# Editing an antibody Fv against a Paenibacillus G39P domain protein

The target was the replicative helicase inhibitor G39P N-terminal domain-containing protein from Paenibacillus.

Target sequence: MTRNELNKLFLIINNAYQNFSIDEVKMTFWHNMLEDFPFEIALSNLRQHVYTEKYPPTIADIRKPLEVELANYLQLKEATQHRLKMMEEWHYRAVIKGEAAYD

Starting Fv (VH and VL, each numbered sequentially): VH: QVQLVESGGGLVQPGRSLRLSCAASGFTLSRYDVHWVRQVPGKGLEWVSGILVLRGSKVYADFVKGRFTIARDNAKNSLFLQMNSLRAEDTALYYCAKLNSLFDDYSFGMDVWGQGTTVTVSS VL: AIQMTQSPSSLSASVGDRVTITCRTSQTYQSLVNWYQQKPGKAPKLLIYDTDELQSGVPSRFSGSGYGTDFTLTISSLQPEDFATYFCQQVGGRPYAFGQGTKVEIK

Computed backbone of the complex, before any changes:
Amino acid sequence: MTRNELNKLFLIINNAYQNFSIDEVKMTFWHNMLEDFPFEIALSNLRQHVYTEKYPPTIADIRKPLEVELANYLQLKEATQHRLKMMEEWHYRAVIKGEAAYD
Amino acid sequence: QVQLVESGGGLVQPGRSLRLSCAASGFTLSRYDVHWVRQVPGKGLEWVSGILVLRGSKVYADFVKGRFTIARDNAKNSLFLQMNSLRAEDTALYYCAKLNSLFDDYSFGMDVWGQGTTVTVSS
Amino acid sequence: AIQMTQSPSSLSASVGDRVTITCRTSQTYQSLVNWYQQKPGKAPKLLIYDTDELQSGVPSRFSGSGYGTDFTLTISSLQPEDFATYFCQQVGGRPYAFGQGTKVEIK
Repeated sequence: MTRNELNKLFLIINNAYQNFSIDEVKMTFWHNMLEDFPFEIALSNLRQHVYTEKYPPTIADIRKPLEVELANYLQLKEATQHRLKMMEEWHYRAVIKGEAAYD
Repeated sequence: QVQLVESGGGLVQPGRSLRLSCAASGFTLSRYDVHWVRQVPGKGLEWVSGILVLRGSKVYADFVKGRFTIARDNAKNSLFLQMNSLRAEDTALYYCAKLNSLFDDYSFGMDVWGQGTTVTVSS
Repeated sequence: AIQMTQSPSSLSASVGDRVTITCRTSQTYQSLVNWYQQKPGKAPKLLIYDTDELQSGVPSRFSGSGYGTDFTLTISSLQPEDFATYFCQQVGGRPYAFGQGTKVEIK
């Protein structure tokens, strides 16, 4: 992923977790560790983590391998639009609708 | 079709309170980060407060902490700003705005704004 | 406190001109910058989000870029409808600071 894409992940983490500090050293290190990893999969992993975990993610949580999914994503990019639509429906039904019930 | 409409502005004396409302139509307000932003006529924009969709965190600018309270009513699809201990410097046009913060289109741009509601704090 | 310094504060240009507006942030890490257009009596309109992403329905003559502390809005060929005030906004850190604005006027 690019540095700007990682910056978006960090902004989401910082919005979700009060005790997640960010500095240039952490940005550089995480970018080096995630340079080879697709942003869309990292974003999906982050979303799942935010809904299920009370502590900020580690690099391992962001890189959490969906091994079959990663390989299929890199080879079958034309299916990406359909997959994103299914993830939006799942998020809306499972998470947004559930979050509205808490409010 | 997607719309935000602010209301509840008016003329009030310093030290008094107002409650601003922002009604959303054409979308579910609780799916997005939502914010209040104000503007003094002929001057720049100033962020006031927001509710973040992730974990429902409420955030405030330093100049309004302890005086203003942001709230959301999901049944009414509406955002509110309770403004207490109003000061002359709170005189502004108040906008509500939303980010596009869905999973597949998570962005930090305020893509929908209301028309604004005017708050005047004067003796 | 994080500050956004926008320049110039105003400029005069002709239709067809290339226009460049800059913003500088006091903070070098985790900065994304949005750009807004505002016409008199209207709410701000999002042009560019997350530094370089073009908002849906915005003409391709608008572009954004940025690195480190410096961010730029470019209008490649100014049109009559582009005479307005432009604001940058930082969305990294709090406050979500806005620039003071750049008024683009007809020459």

All structures and outcomes here were computed from predictions of the binding interface rather than measured.

## Trial 1: VL Q30A

When it came to VL Q30A, predicted binding got better than in the starting design, the initial reference. Gln30 in CDR-L1 had only brushed target Asn7, Leu11 and Met27, whereas Ala30 settled against target Ile22 and Met27. A compact methyl group probably suited these nonpolar neighbours better than a long polar amide. This variant became the reference.

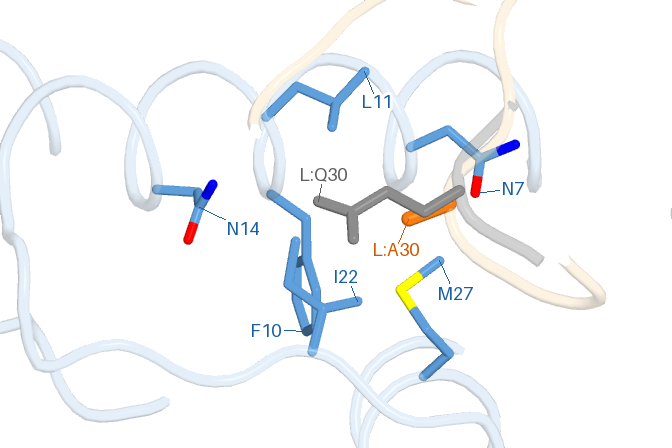
VL Q30A (old side chain gray, new orange) with target residues in blue, including Asn7, Leu11, Ile22 and Met27. Throughout, dashed lines are the polar contacts of just the one model drawn; the description keeps to bonds found in a majority of the models.

## Trial 2: VL V91F

Introduced into the reference, VL V91F produced a loss in predicted binding. Val91 in CDR-L3 had grazed target Leu11, and the larger Phe did no more than that. The ring may have been awkward to accommodate within the Fv, but the contacts did not reveal a cause. Val91 stayed.

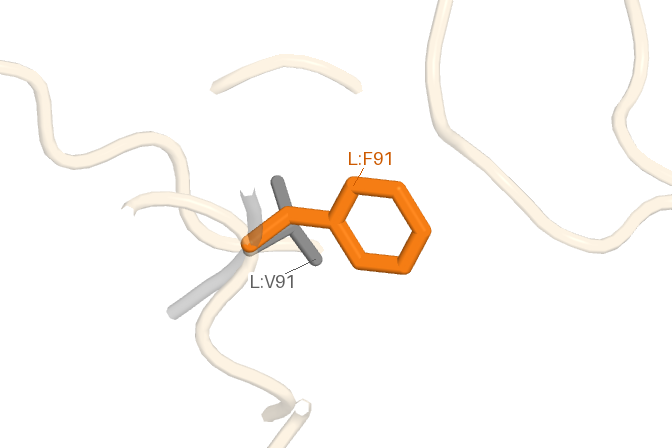
VL V91F, with no target residue close enough to be drawn.

## Trial 3: VH G56T

Swapped into the reference, VH G56T did not appreciably alter predicted binding. Neither Gly nor Thr at this CDR-H2 position made a lasting target contact, so the added hydroxyl and methyl apparently had little to work with. The edit was not kept.

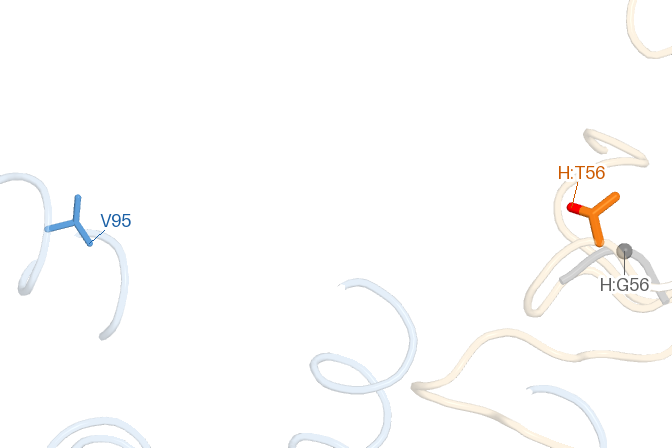
VH G56T with target Val95.

## Trial 4: VH L54T

Honestly, VH L54T looked like a step backward in the predictions. Leu54 in CDR-H2 had rested against target Ala16, and Thr reached both Ala16 and Val50. However, the pose shifted, and hydrogen bonds were lost from VH Arg55 to the target Ala16 backbone and from the VH Tyr106 backbone to target Lys8. The longer, greasier Leu may have seated the Fv more favorably, and it stayed.

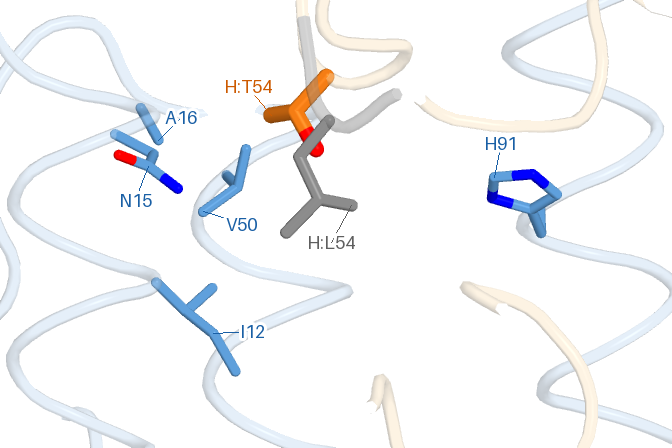
VH L54T with target Ile12, Asn15, Ala16, Val50 and His91.

## Trial 5: VH L102Y and VL L32R

With VH L102Y and VL L32R together, predicted binding got worse. In the reference, Leu102 in CDR-H3 had no consistent target contact, while Leu32 in CDR-L1 lay against target Asn7, Lys8 and Leu11. The variant could not be placed reliably, leaving its contacts unknown. Arg could plausibly have been repelled by Lys8, but neither edit was tested alone. Both were dropped.

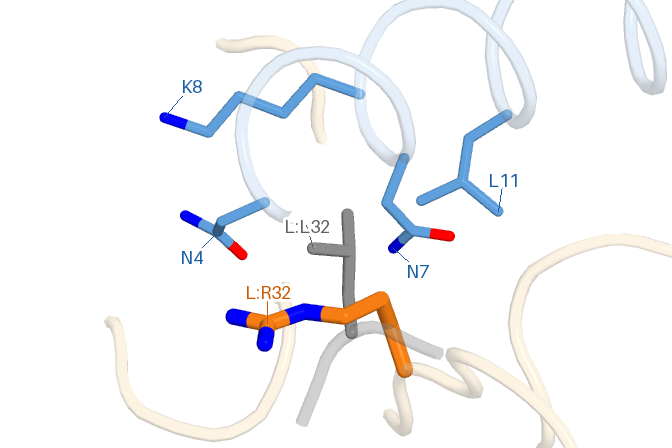
VL L32R with target Asn4, Asn7, Lys8 and Leu11.

## Trial 6: VL A30F

Put into the reference, VL A30F produced a drop in predicted binding. The ring in CDR-L1 kept Ala30's contact with target Ile22 but traded Met27 for Phe10. Since Ala had outperformed both Gln and Phe, I inferred that small size mattered here and hydrophobicity alone was not enough. Ala30 stayed.

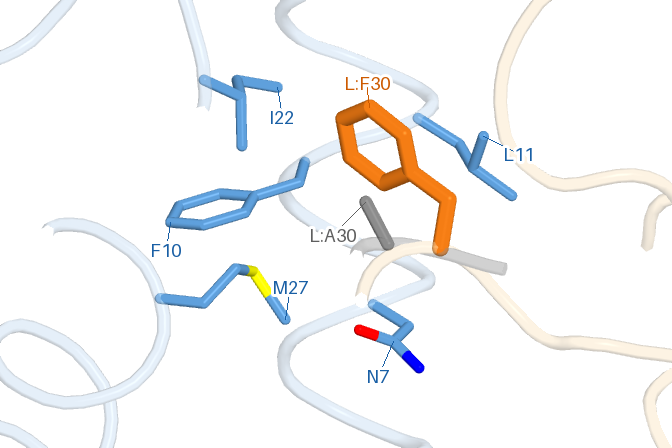
VL A30F with target Asn7, Phe10, Leu11, Ile22 and Met27.

## Trial 7: VH D33I and VH L102Y

Swapped in together, VH D33I and VH L102Y severely impaired predicted binding. Asp33 in CDR-H1 had made only glancing contact with target Asn15, and Leu102 had no regular partner. The edits removed a charge and added an aromatic ring, but with no trustworthy pose, the contacts could not explain the loss or assign it to either. Neither was kept.

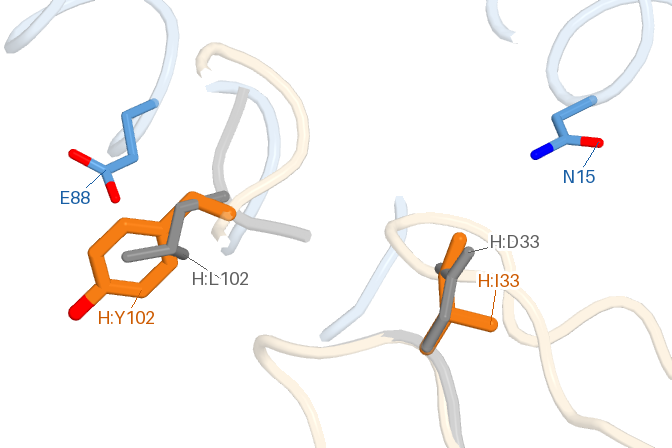
VH D33I and VH L102Y, laid onto the earlier design's pose, with target Asn15 and Glu88.

## Trial 8: VH D33T

The VH D33T mutant looked like a setback in the predictions. Asp33's light touch on target Asn15 gave way to another uncertain pose, this time from a single edit. Both replacements tried here were uncharged and beta-branched, so Asp's charge or shape may have supported the surrounding loops. Asp33 stayed.

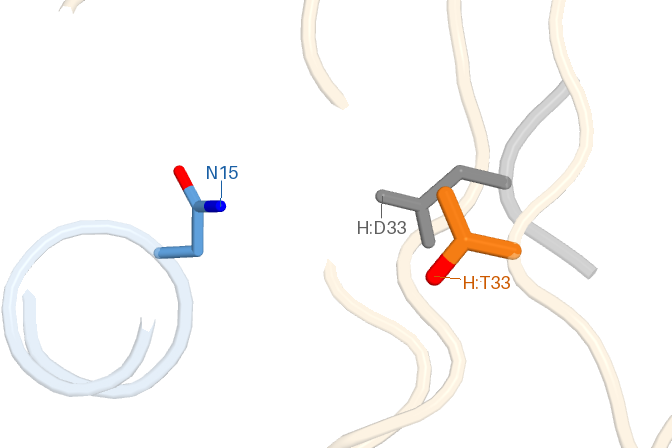
VH D33T with target Asn15.

## Trial 9: VL G93L

As for VL G93L, predicted binding improved. Gly93 in CDR-L3 had skimmed target Leu11 and Asn14, and Leu extended that light contact to Ile22. It probably helped by adding nonpolar surface near the target's Leu11 and Ile22, though it could also have stiffened the loop. This became the reference.

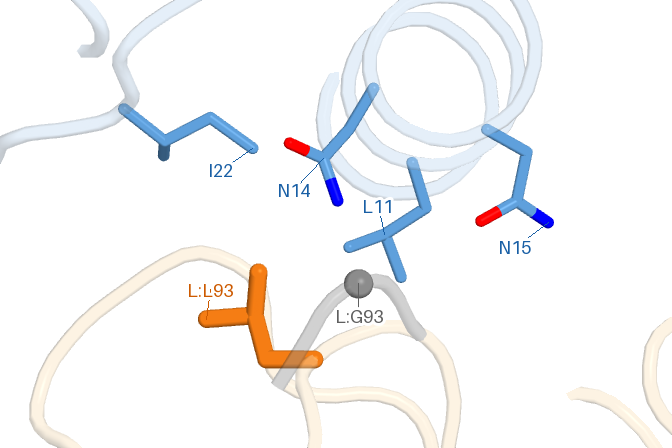
VL G93L with target Leu11, Asn14, Asn15 and Ile22.

## Trial 10: VL S31T and VL R94K

Introduced as a pair, VL S31T and VL R94K produced a gain in predicted binding. Thr31 in CDR-L1 preserved Ser's backbone hydrogen bond to target Asn7, and the VL Ala30 backbone gained one to the same residue. In CDR-L3, Lys94 kept the positive charge but lost Arg's faint contacts with target Asn14 and Asn15. Better alignment of CDR-L1 was a plausible explanation, although neither edit could be credited alone. Both joined the reference.

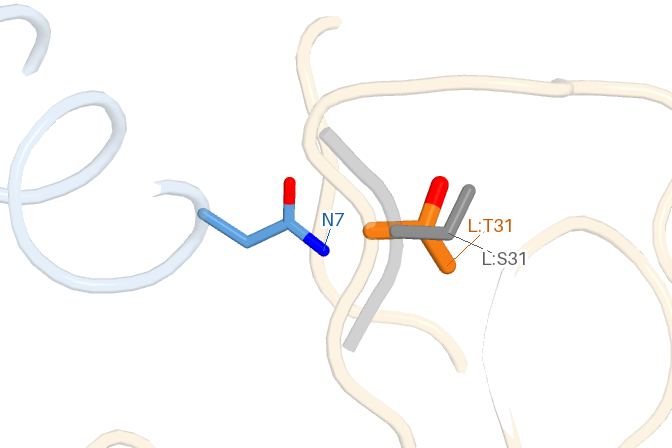
VL S31T with target Asn7.

## Trial 11: VH R55G

Swapped into the reference, VH R55G left predicted binding about the same. Arg55 in CDR-H2 had stretched across target Asn15, Ala16, Tyr17 and Gln18, while Gly merely grazed Asn15 and Ala16. VH Phe103 also lost contact with target Ile12, Leu43 and Leu46. The contacts did not explain why these losses cost so little. Arg55 was retained.

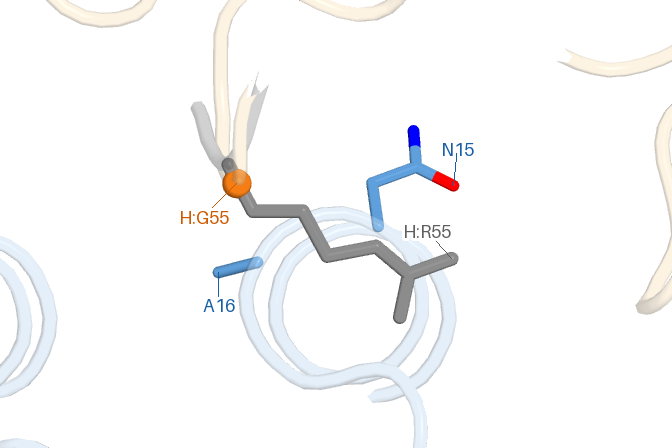
VH R55G with target Asn15 and Ala16, the old binder laid onto the new pose.

## Trial 12: VL G92S and VL P95L

The VL G92S and VL P95L double mutant looked like an improvement in the predictions. Ser92, like Gly, only brushed target Leu11, and neither Pro95 nor Leu95 held a target contact. The pose shifted, bringing VL Lys94 against target Asn15 while separating VH Arg55 from target Gln18 and VL Tyr29 from target Met27. Gly and Pro strongly influence backbone shape, so the pair may have worked by reshaping CDR-L3. Both entered the reference.

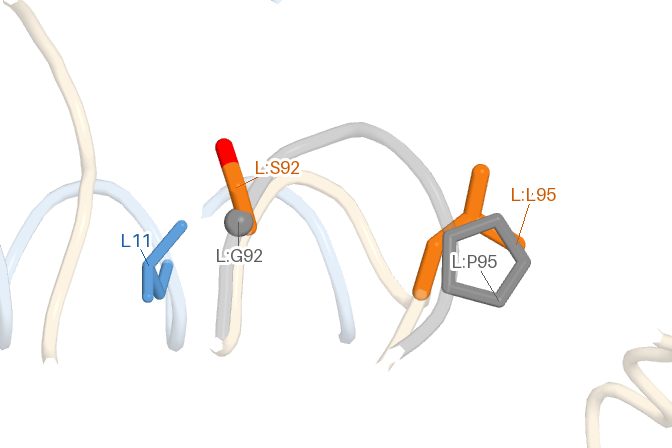
VL G92S and VL P95L with target Leu11, the old binder laid onto the new pose.

## Trial 13: VH S57N and VL L32F

When it came to VH S57N with VL L32F, predicted binding got worse. Asn57 in CDR-H2 turned Ser's slight contact with target Asn15 into a hydrogen bond to its backbone, and Phe32 added target Asn4 to Leu's contacts.

The pose also moved. VH Leu54 gained contact with target Ile12, and VH Arg55 hydrogen-bonded to target Tyr17, but VH Phe108 lost target Ile12 and VL Asp50 no longer nestled against target Lys8. Those losses may have outweighed the gains, with either edit potentially responsible. Both were dropped.

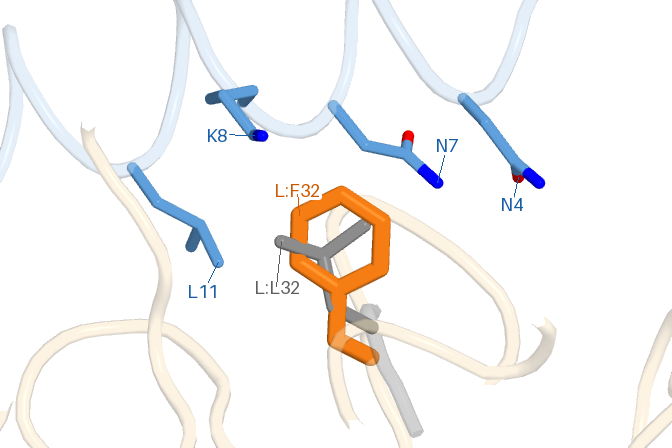
VL L32F with target Asn4, Asn7, Lys8 and Leu11.

## Trial 14: VL Y29H

Introduced into the reference, VL Y29H produced a loss in predicted binding. Tyr29 in CDR-L1 had covered target Ile22, Asp23 and Glu24. His hydrogen-bonded to the Ile22 backbone but no longer covered Glu24. VL Ala30 regained target Met27 but lost its backbone bond to target Asn7, and the salt bridge from VH Asp104 to target Arg47 disappeared. The larger ring probably supported the wider interface better, so Tyr29 stayed.

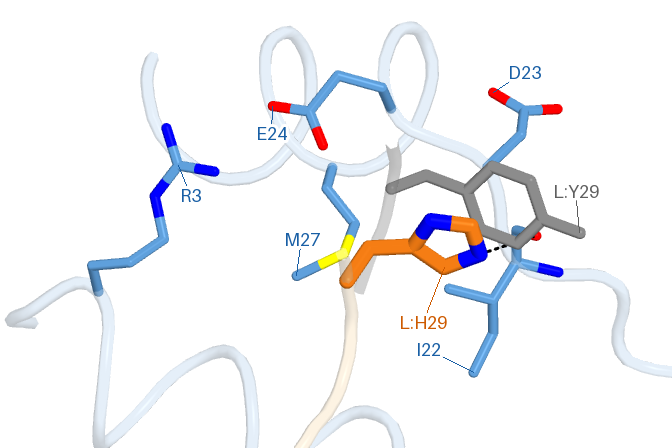
VL Y29H with target Arg3, Ile22, Asp23, Glu24 and Met27.

## Trial 15: VH F103I and VL S92V

Swapped in together, VH F103I and VL S92V impaired predicted binding. Phe103 in CDR-H3 had lain among target Ile12, Leu43, Leu46, Arg47 and Val50. Ile retained only Arg47, with a hydrogen bond from its own backbone. Val92 grazed target Leu11 as Ser had, and VL Leu93 gained contact with target Asn14. I suspected the loss of the ring's reach, though the edits were not separated. Neither was kept.

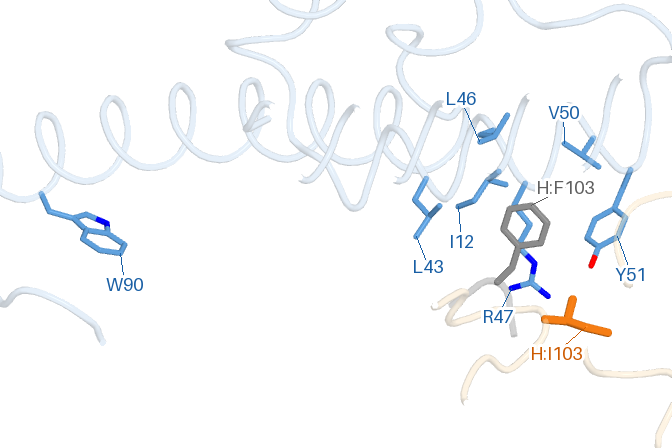
VH F103I with target residues including Ile12, Leu43, Leu46, Arg47 and Val50.

## The final design and what this target wants

The best design came from trial 12 and carried Q30A, S31T, G92S, G93L, R94K and P95L, all in VL. It had a confidently modelled interface and was predicted to bind far better than the start.

Final sequence: VH: QVQLVESGGGLVQPGRSLRLSCAASGFTLSRYDVHWVRQVPGKGLEWVSGILVLRGSKVYADFVKGRFTIARDNAKNSLFLQMNSLRAEDTALYYCAKLNSLFDDYSFGMDVWGQGTTVTVSS VL: AIQMTQSPSSLSASVGDRVTITCRTSQTYATLVNWYQQKPGKAPKLLIYDTDELQSGVPSRFSGSGYGTDFTLTISSLQPEDFATYFCQQVSLKLYAFGQGTKVEIK

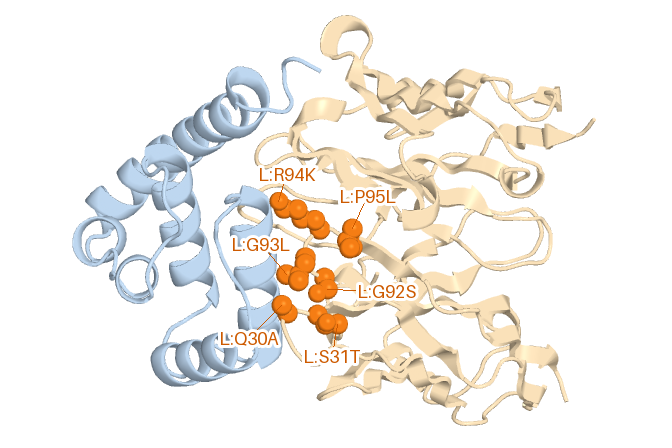
The final complex, with the target pale blue, the binder pale orange and side chains differing from the start as orange spheres.

The predictions favored nonpolar coverage of the target helix carrying Lys8, Leu11 and Ile12, supplied by VL Leu32, VH Tyr106 and VH Phe108. Nearby, VH Phe103 reached target Leu43, Leu46 and Val50, and Leu was preferred to Thr at VH 54, beside target Ala16. Around target Ile22, they favored a large aromatic at VL 29, a small side chain at VL 30 and Leu at VL 93.

The favored design also paired acidic residues with target bases, VL Asp50 with Lys8 and VH Asp104 with Arg47. The VL Ala30 and Thr31 backbones hydrogen-bonded to target Asn7, while VL Thr28 and Asp52 bonded to target Glu24 and Asn4, respectively.

The predictions argued against Phe at VL 30 or 91 and against replacing VH Asp33. VH L102Y, VH F103I and the VL Leu32 replacements were suspect, but only tested in pairs. A new hydrogen bond was not enough when contacts elsewhere gave way.